# Reworking a nanobody against GarA

Our target is the bacterial glycogen accumulation regulator GarA.

Target sequence: MNEYQSSEVETDESRACLVLEDGGRLELTGDEIVIGRMDPLEDIHPDIDLGALGGLEMGVSRRHAAIFLEDEKFSLEDLGSANGTIINRERVQAGDRVTLNEGDVIYLGRFKAVFQASHNDGGSL

Starting nanobody, numbered sequentially along the chain: EVQLVESGGGVVQPGGSLRLSCVASRIISNIDNAAWYRQTPGNQRDWLATIYRKNLKGYADSVKGRFTVSRDNAKNTVYLQMNSLRPEDTALYYCRDTLRDYWGQGTLVTVSS

This is the structural model for those sequences.
Amino acid sequence: MNEYQSSEVETDESRACLVLEDGGRLELTGDEIVIGRMDPLEDIHPDIDLGALGGLEMGVSRRHAAIFLEDEKFSLEDLGSANGTIINRERVQAGDRVTLNEGDVIYLGRFKAVFQASHNDGGSL
Amino acid sequence: EVQLVESGGGVVQPGGSLRLSCVASRIISNIDNAAWYRQTPGNQRDWLATIYRKNLKGYADSVKGRFTVSRDNAKNTVYLQMNSLRPEDTALYYCRDTLRDYWGQGTLVTVSS
């Protein structure tokens, strides 16, 4: 039996990610990904810690947002952030779960990222 | 009291590969979030890659597709696999425990023909 008989193989190029303003990428793996700033004194441990990437200065909360993967669709929920979450110029209400689509521009406070669901689409246009 | 020790640096030709290791001392628990940086003389340390607790990963644009970060929790070790190396990758490479803000001493990578 074996993992080698599985038809699904995840590669970095097929993996959904958040593209940062400088072109860096944060991979999105798993069914629920909490994004925020780590706070060791308060024992707060988001799955993606933006603290080392300037998150505090950009207004990222310790538990800012979560990205969910369900039936191959991604969504985002604001977890009660202090400075809010904006997707494509529209504020996400706390507790609402908003579908993420390829190319969506996300602001966690002032921290900008672009959602990419997939790579290698050599489309025309 | 906490020590991070990088190893695996060396001299390699352009197009070559190296794997760096970062081992935490047995005094601390596993590294939750680890990051790799590099530095050339007179410049700031540049972020390259991070591996998070649930093995989520992030990469700088300059190394995406060429570098891969990984971990082996049984060995309390974080790795940086570097492929398709270029002369501009020549630098001192540092490992960082971003939770505790501890740094290693660095391992030198030289890419030259």

Every structure and binding verdict here comes from computation, and none from experiment.

## D32->N + L56->V

In short, D32->N + L56->V is a large predicted setback. No reliable pose emerges. The binder's D32, in CDR1, only grazes target H45, but L56, in CDR2, nestles among target L28, T29, I33, D47 and I48. Shorter, branched valine may fit poorly there, though we cannot separate the two replacements.

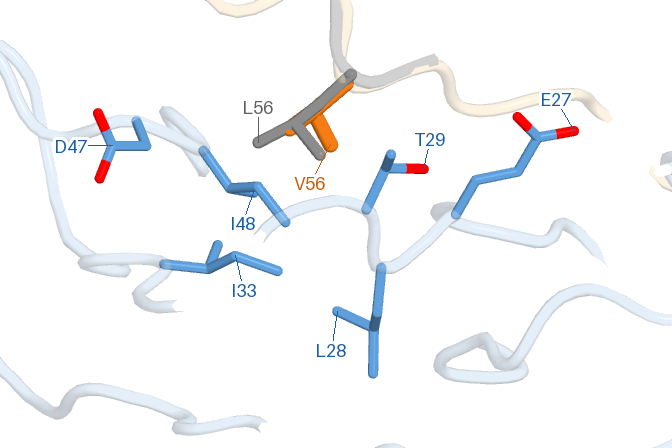
L56->V, overlaid on the earlier pose near target L28, I33 and I48, with the old side chain gray, the new one orange and target residues blue. In every panel, a dashed line is a polar contact in that particular model; some don't hold up in repeat predictions, and the text doesn't count them.

## N33->Q + L56->Y

We compare N33->Q + L56->Y with the best design so far, still the start, and predicted binding is far worse. The binder's N33 originally brushes target M38 and D49; now the complex cannot be placed with confidence. Tyrosine might crowd the space leucine occupied.

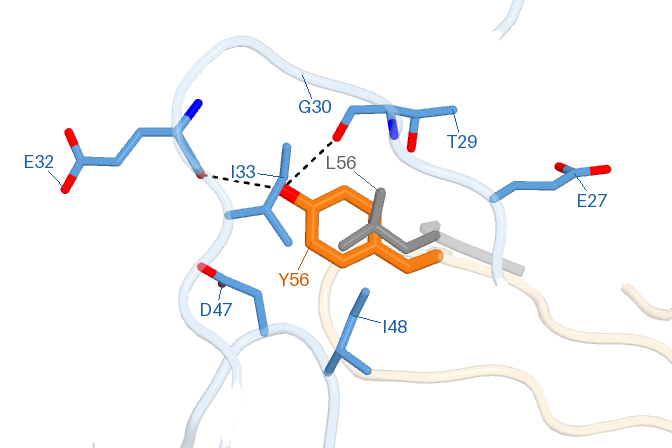
L56->Y, with target T29, I33, D47 and I48.

## L56->H + K57->R + G58->Q

Next is L56->H + K57->R + G58->Q, a steep predicted regression. Again the pose is uncertain. In the starting binder, K57 makes a main-chain hydrogen bond with target E27, and G58 lies lightly against target R25 and L26. Adding side-chain bulk here could disturb that close approach.

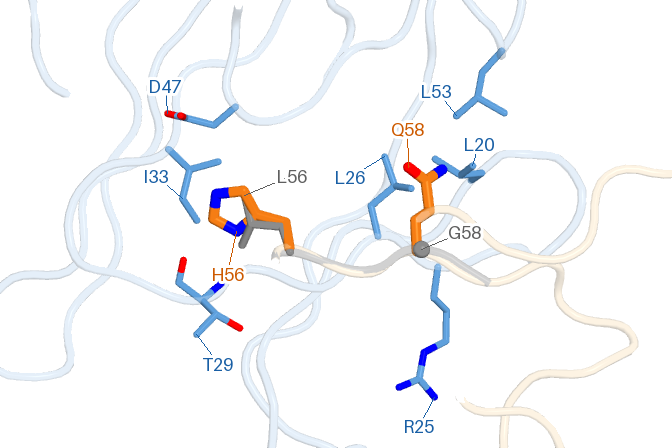
L56->H and G58->Q, overlaid on the earlier pose near target R25, L26 and I33.

## D32->L + Y52->N

D32->L + Y52->N amounts to a major predicted setback, with no dependable pose. The binder's Y52, in CDR2, rests on target I48 and D49 and hydrogen-bonds to the latter's backbone. Asparagine offers much less surface, a plausible cost, although position 32 also loses its charge.

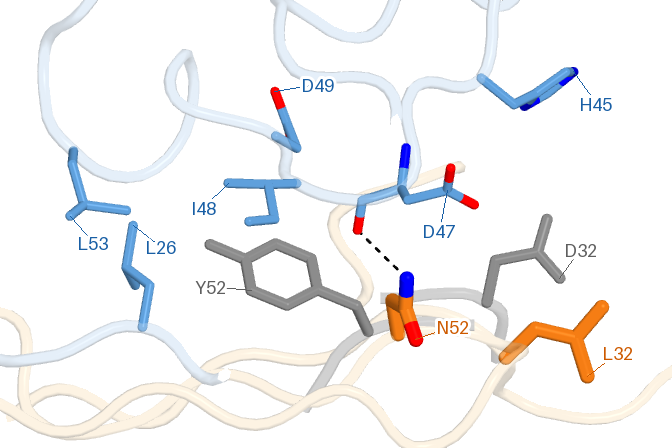
Y52->N and D32->L, with target H45, I48 and D49.

## L56->F + Y59->T

Set against the best design so far, L56->F + Y59->T is expected to bind much worse. No convincing arrangement is found. The binder's Y59 bonds to target R25 through the main chain, which threonine could in principle do too. The ring at 56 is a suspect, but unproven.

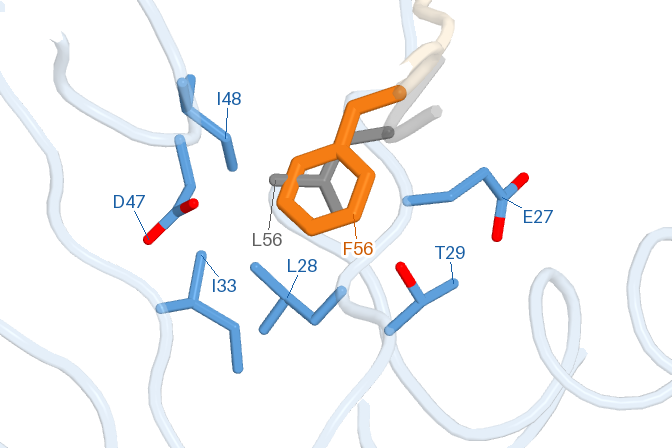
L56->F, with target L28, T29, I33 and I48.

## N55->D + L56->N

Next is N55->D + L56->N, a predicted improvement. Binder position 55, previously without a steady contact, now bonds through its backbone to target T29. N56 gives up contact with target L28 and D47, keeps T29, I33 and I48, and hydrogen-bonds to the backbone of T29.

Elsewhere, binder R53 and K54 gain bonds to the backbones of target D47 and E32 respectively, and Y59 meets target E27, while Y52 loses its hydrogen bond. Asparagine is close to leucine in size but polar, so it may suit a site with accessible backbone. We carry both replacements forward.

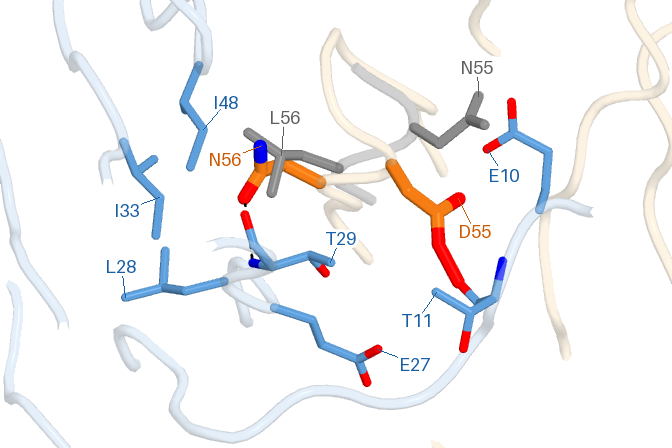
L56->N and N55->D, with target T29, I33 and I48.

## Y52->N + K57->I

In short, Y52->N + K57->I is a severe predicted setback. The model settles on no trustworthy pose. The binder gives up the ring lying on target I48 and D49 and changes the residue paired with target E27. That pairing uses the main chain, so the ring seems the likelier loss.

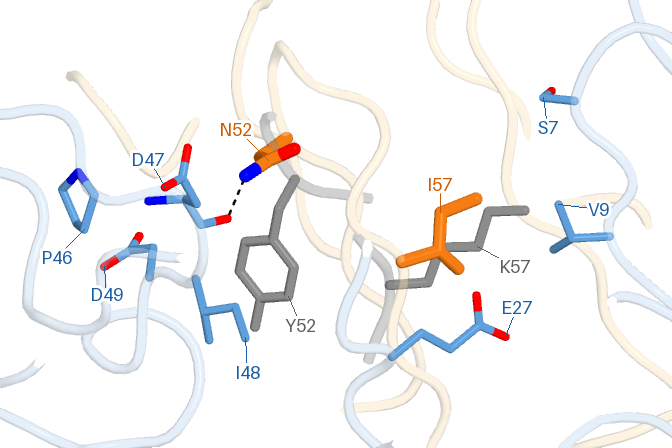
Y52->N and K57->I, with target E27, I48 and D49.

## K54->R + L99->D

Compared with the best design so far, K54->R + L99->D has about the same predicted binding. Arginine preserves the binder's salt bridge with target D47, though the bond to target E32 goes. In CDR3, L99 touched target M38 and P40; aspartate keeps only M38 and sits near the like-charged target D49. We keep neither replacement.

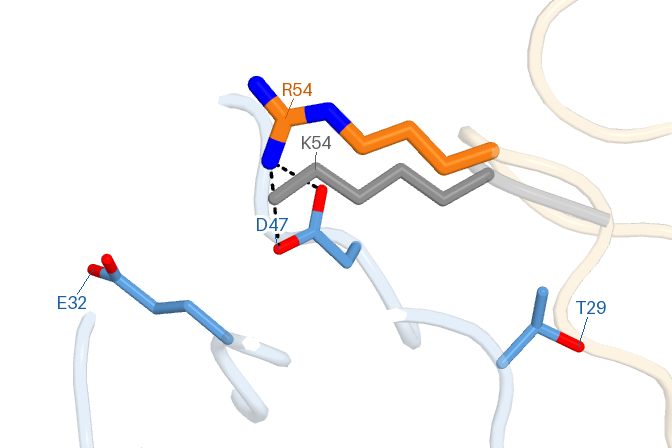
K54->R, with target T29, E32 and D47.

## A34->G + D55->G + L99->D

Now A34->G + D55->G + L99->D, a predicted advance on the best design so far. Binder position 34 makes no steady contact before or after. G55 trades a hydrogen bond with target T29 for a faint touch, and D99 this time reaches both target M38 and P40.

The binder's Y52 meets target D47 and regains its bond to D49, and N56 adds a bond to the backbone of target E27. Meanwhile, binder R53 loses its bonds to target D47, and K54 its bond to E32. Glycine's flexibility may let CDR2 resettle, but no single replacement can take the credit. All three stay.

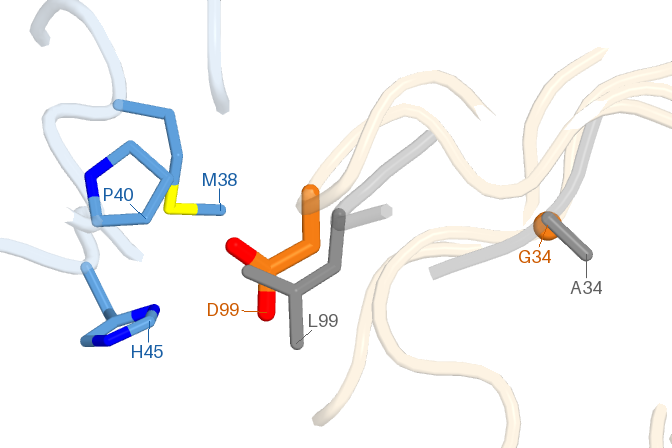
L99->D and A34->G, with target M38, P40 and H45.

## D32->M + Y52->K

D32->M + Y52->K comes out as a large predicted setback, without a credible pose. The binder's D32 had been hydrogen-bonding to target H45, which methionine is poorly equipped to do. Lysine might seem a match for target D47 and D49, but it lacks the flat face Y52 lays against them and I48.

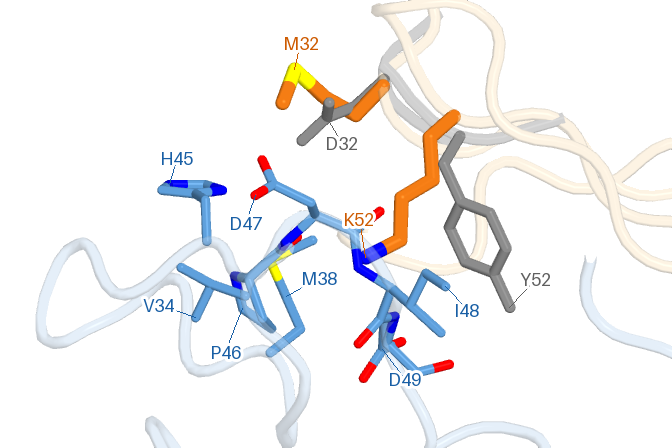
Y52->K and D32->M, overlaid on the earlier pose near target H45, D47 and D49.

## D99->W

We weigh D99->W against the best design so far, and predicted binding is better. Where aspartate touched target M38 and P40, tryptophan also covers D39, D43, I44 and H45. Its broad ring probably fills out this surface while removing a negative charge from an acidic neighborhood. The gain comes even though binder Y52 loses its contact with target D47 and its hydrogen bond to D49. W99 stays.

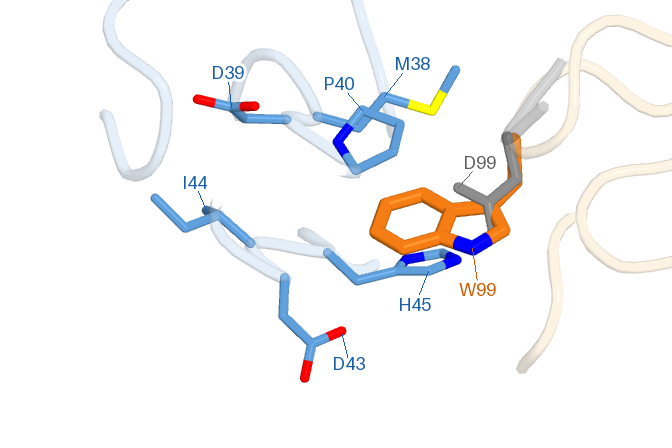
D99->W, with target M38, D39, P40, D43, I44 and H45.

## Y52->N + R53->Y + R96->K

Next is Y52->N + R53->Y + R96->K, a sharp predicted regression. The pose shifts. Binder N52 bonds to the backbone of target D47 instead of resting on I48 and D49. Y53 touches target H45 without arginine's hydrogen bond, and K96 loses a faint contact with target A52. The binder's N56 and W99 also shed contacts, suggesting that the disturbance spreads.

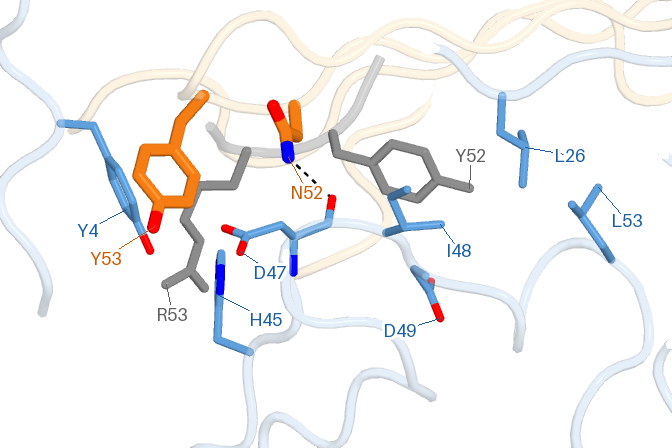
Y52->N and R53->Y, with target H45, D47, I48 and D49.

## Y59->F

In short, Y59->F is predicted to be neutral. The binder's main-chain hydrogen bond with target R25 survives, so the hydroxyl appears dispensable. We stay with tyrosine.

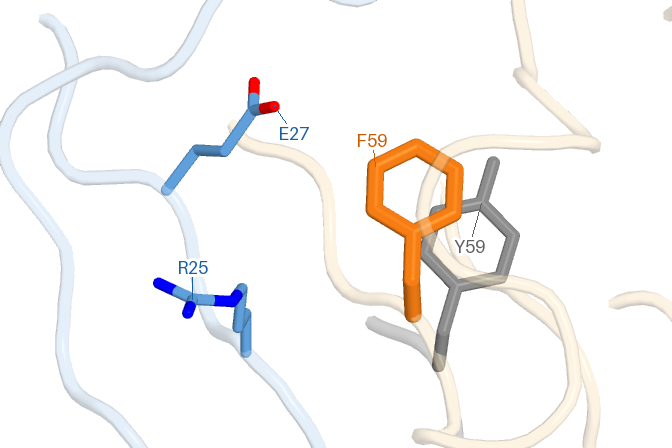
Y59->F, with target R25 and E27.

## R53->Y

Against the best design so far, R53->Y alone gives roughly equivalent predicted binding. The binder's arginine lies against target H45 and hydrogen-bonds to it, whereas tyrosine only skims it. That bond seems expendable, which points to the other replacements in the earlier step containing Y53. We retain R53.

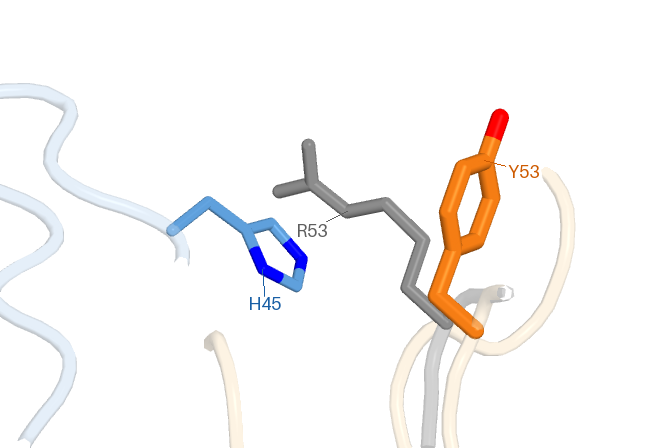
R53->Y, with target H45.

## D32->N + Y52->R + G55->L

Now D32->N + Y52->R + G55->L, a deep predicted regression. No pose is assigned with confidence. These replacements alter the binder's hydrogen-bonding partner for target H45, remove the ring on target I48 and D49, and add bulk beside target T29. Any could contribute.

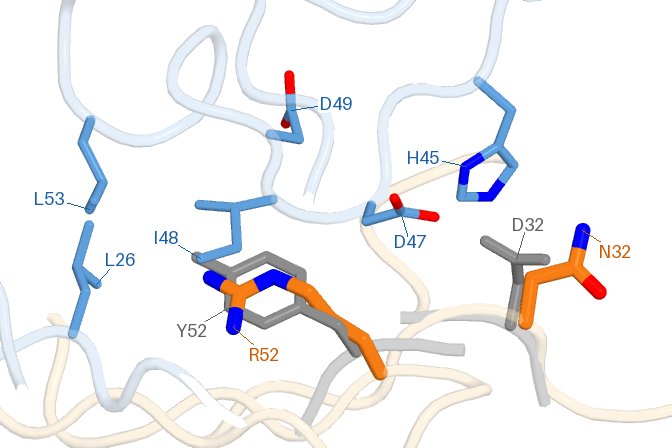
Y52->R and D32->N, overlaid on the earlier pose near target H45, I48 and D49.

## R53->D + Y59->I

R53->D + Y59->I adds up to a large predicted setback. Binder D53 hardly reaches target H45, while I59 keeps the main-chain bond with target R25 and adds packing there. Binder Y52 and T98 gain contacts, but K54 stops packing against target D47 and N56 loses its bond to target E27. Since tyrosine at 53 was tolerated, losing H45 contact is an unlikely explanation. A negative charge near this acidic loop, or branching at 59, may be responsible.

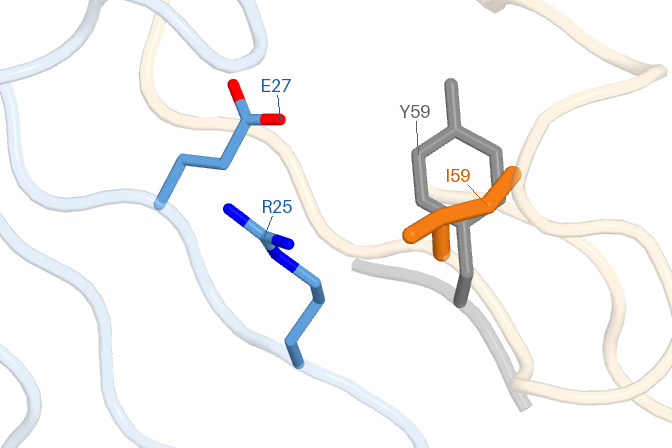
Y59->I, with target R25 and E27.

## Y52->D

Compared with the best design so far, Y52->D is predicted to bind far worse. Aspartate leaves target I48 and D49 and sits against the like-charged D47. The pose moves, and despite new contacts elsewhere, binder R53 and N56 lose their bonds to target H45 and E27 respectively. Repulsion may add to the damage, but neutral and positive replacements at 52 also appeared only in much poorer designs. The missing ring is the common thread.

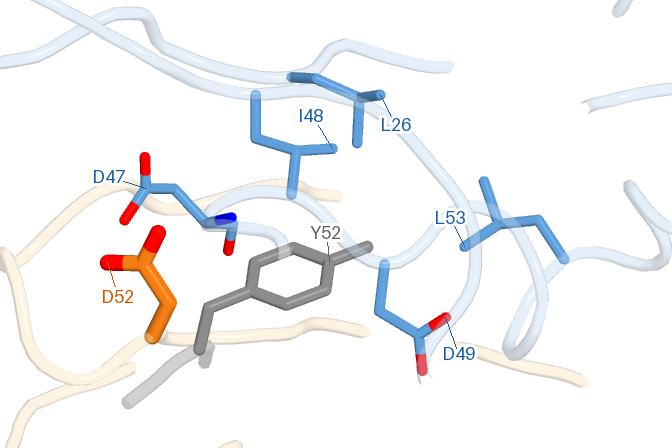
Y52->D, with target D47, I48 and D49.

## What GarA wants from a binder

The best design overall is the one reached with D99->W. Relative to the start it carries A34->G + N55->G + L56->N + L99->W, with far better predicted binding and a confidently modelled interface.

Final sequence: EVQLVESGGGVVQPGGSLRLSCVASRIISNIDNGAWYRQTPGNQRDWLATIYRKGNKGYADSVKGRFTVSRDNAKNTVYLQMNSLRPEDTALYYCRDTWRDYWGQGTLVTVSS

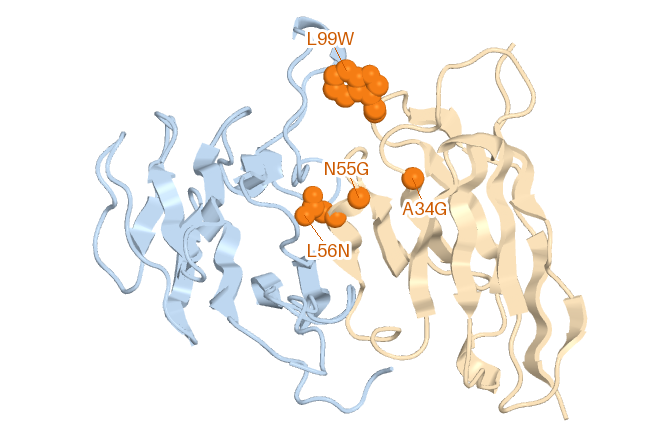
The final complex, with GarA pale blue, the nanobody pale orange and side chains that differ from the start as orange spheres.

The predictions favor a broad aromatic side chain at binder position 99, covering the target's M38 to H45 region, and tyrosine at 52, lying on target I48 and D49. Single replacements support both. At 56 they favor a compact polar residue, asparagine, bonding to target E27 and T29, although it arrived with a partner. The glycines at 34 and 55 likewise belong to a group result.

Around these, the models retain a positive side chain at binder 54 for target D47, aspartate at 32 for target H45, and main-chain pairing of binder 57 and 59 with target E27 and R25. Position 59 accepts either tyrosine or phenylalanine, and 53 either arginine or tyrosine. The framework's W47, D61 and K64 touch target L53, G23 and R25 respectively, but go untested.

Above all, the predictions argue against trading Y52 for a small polar or charged residue. More tentatively, since these came in combinations, they discourage rings or valine at 56, replacing D32, and pairing aspartate at 53 with isoleucine at 59.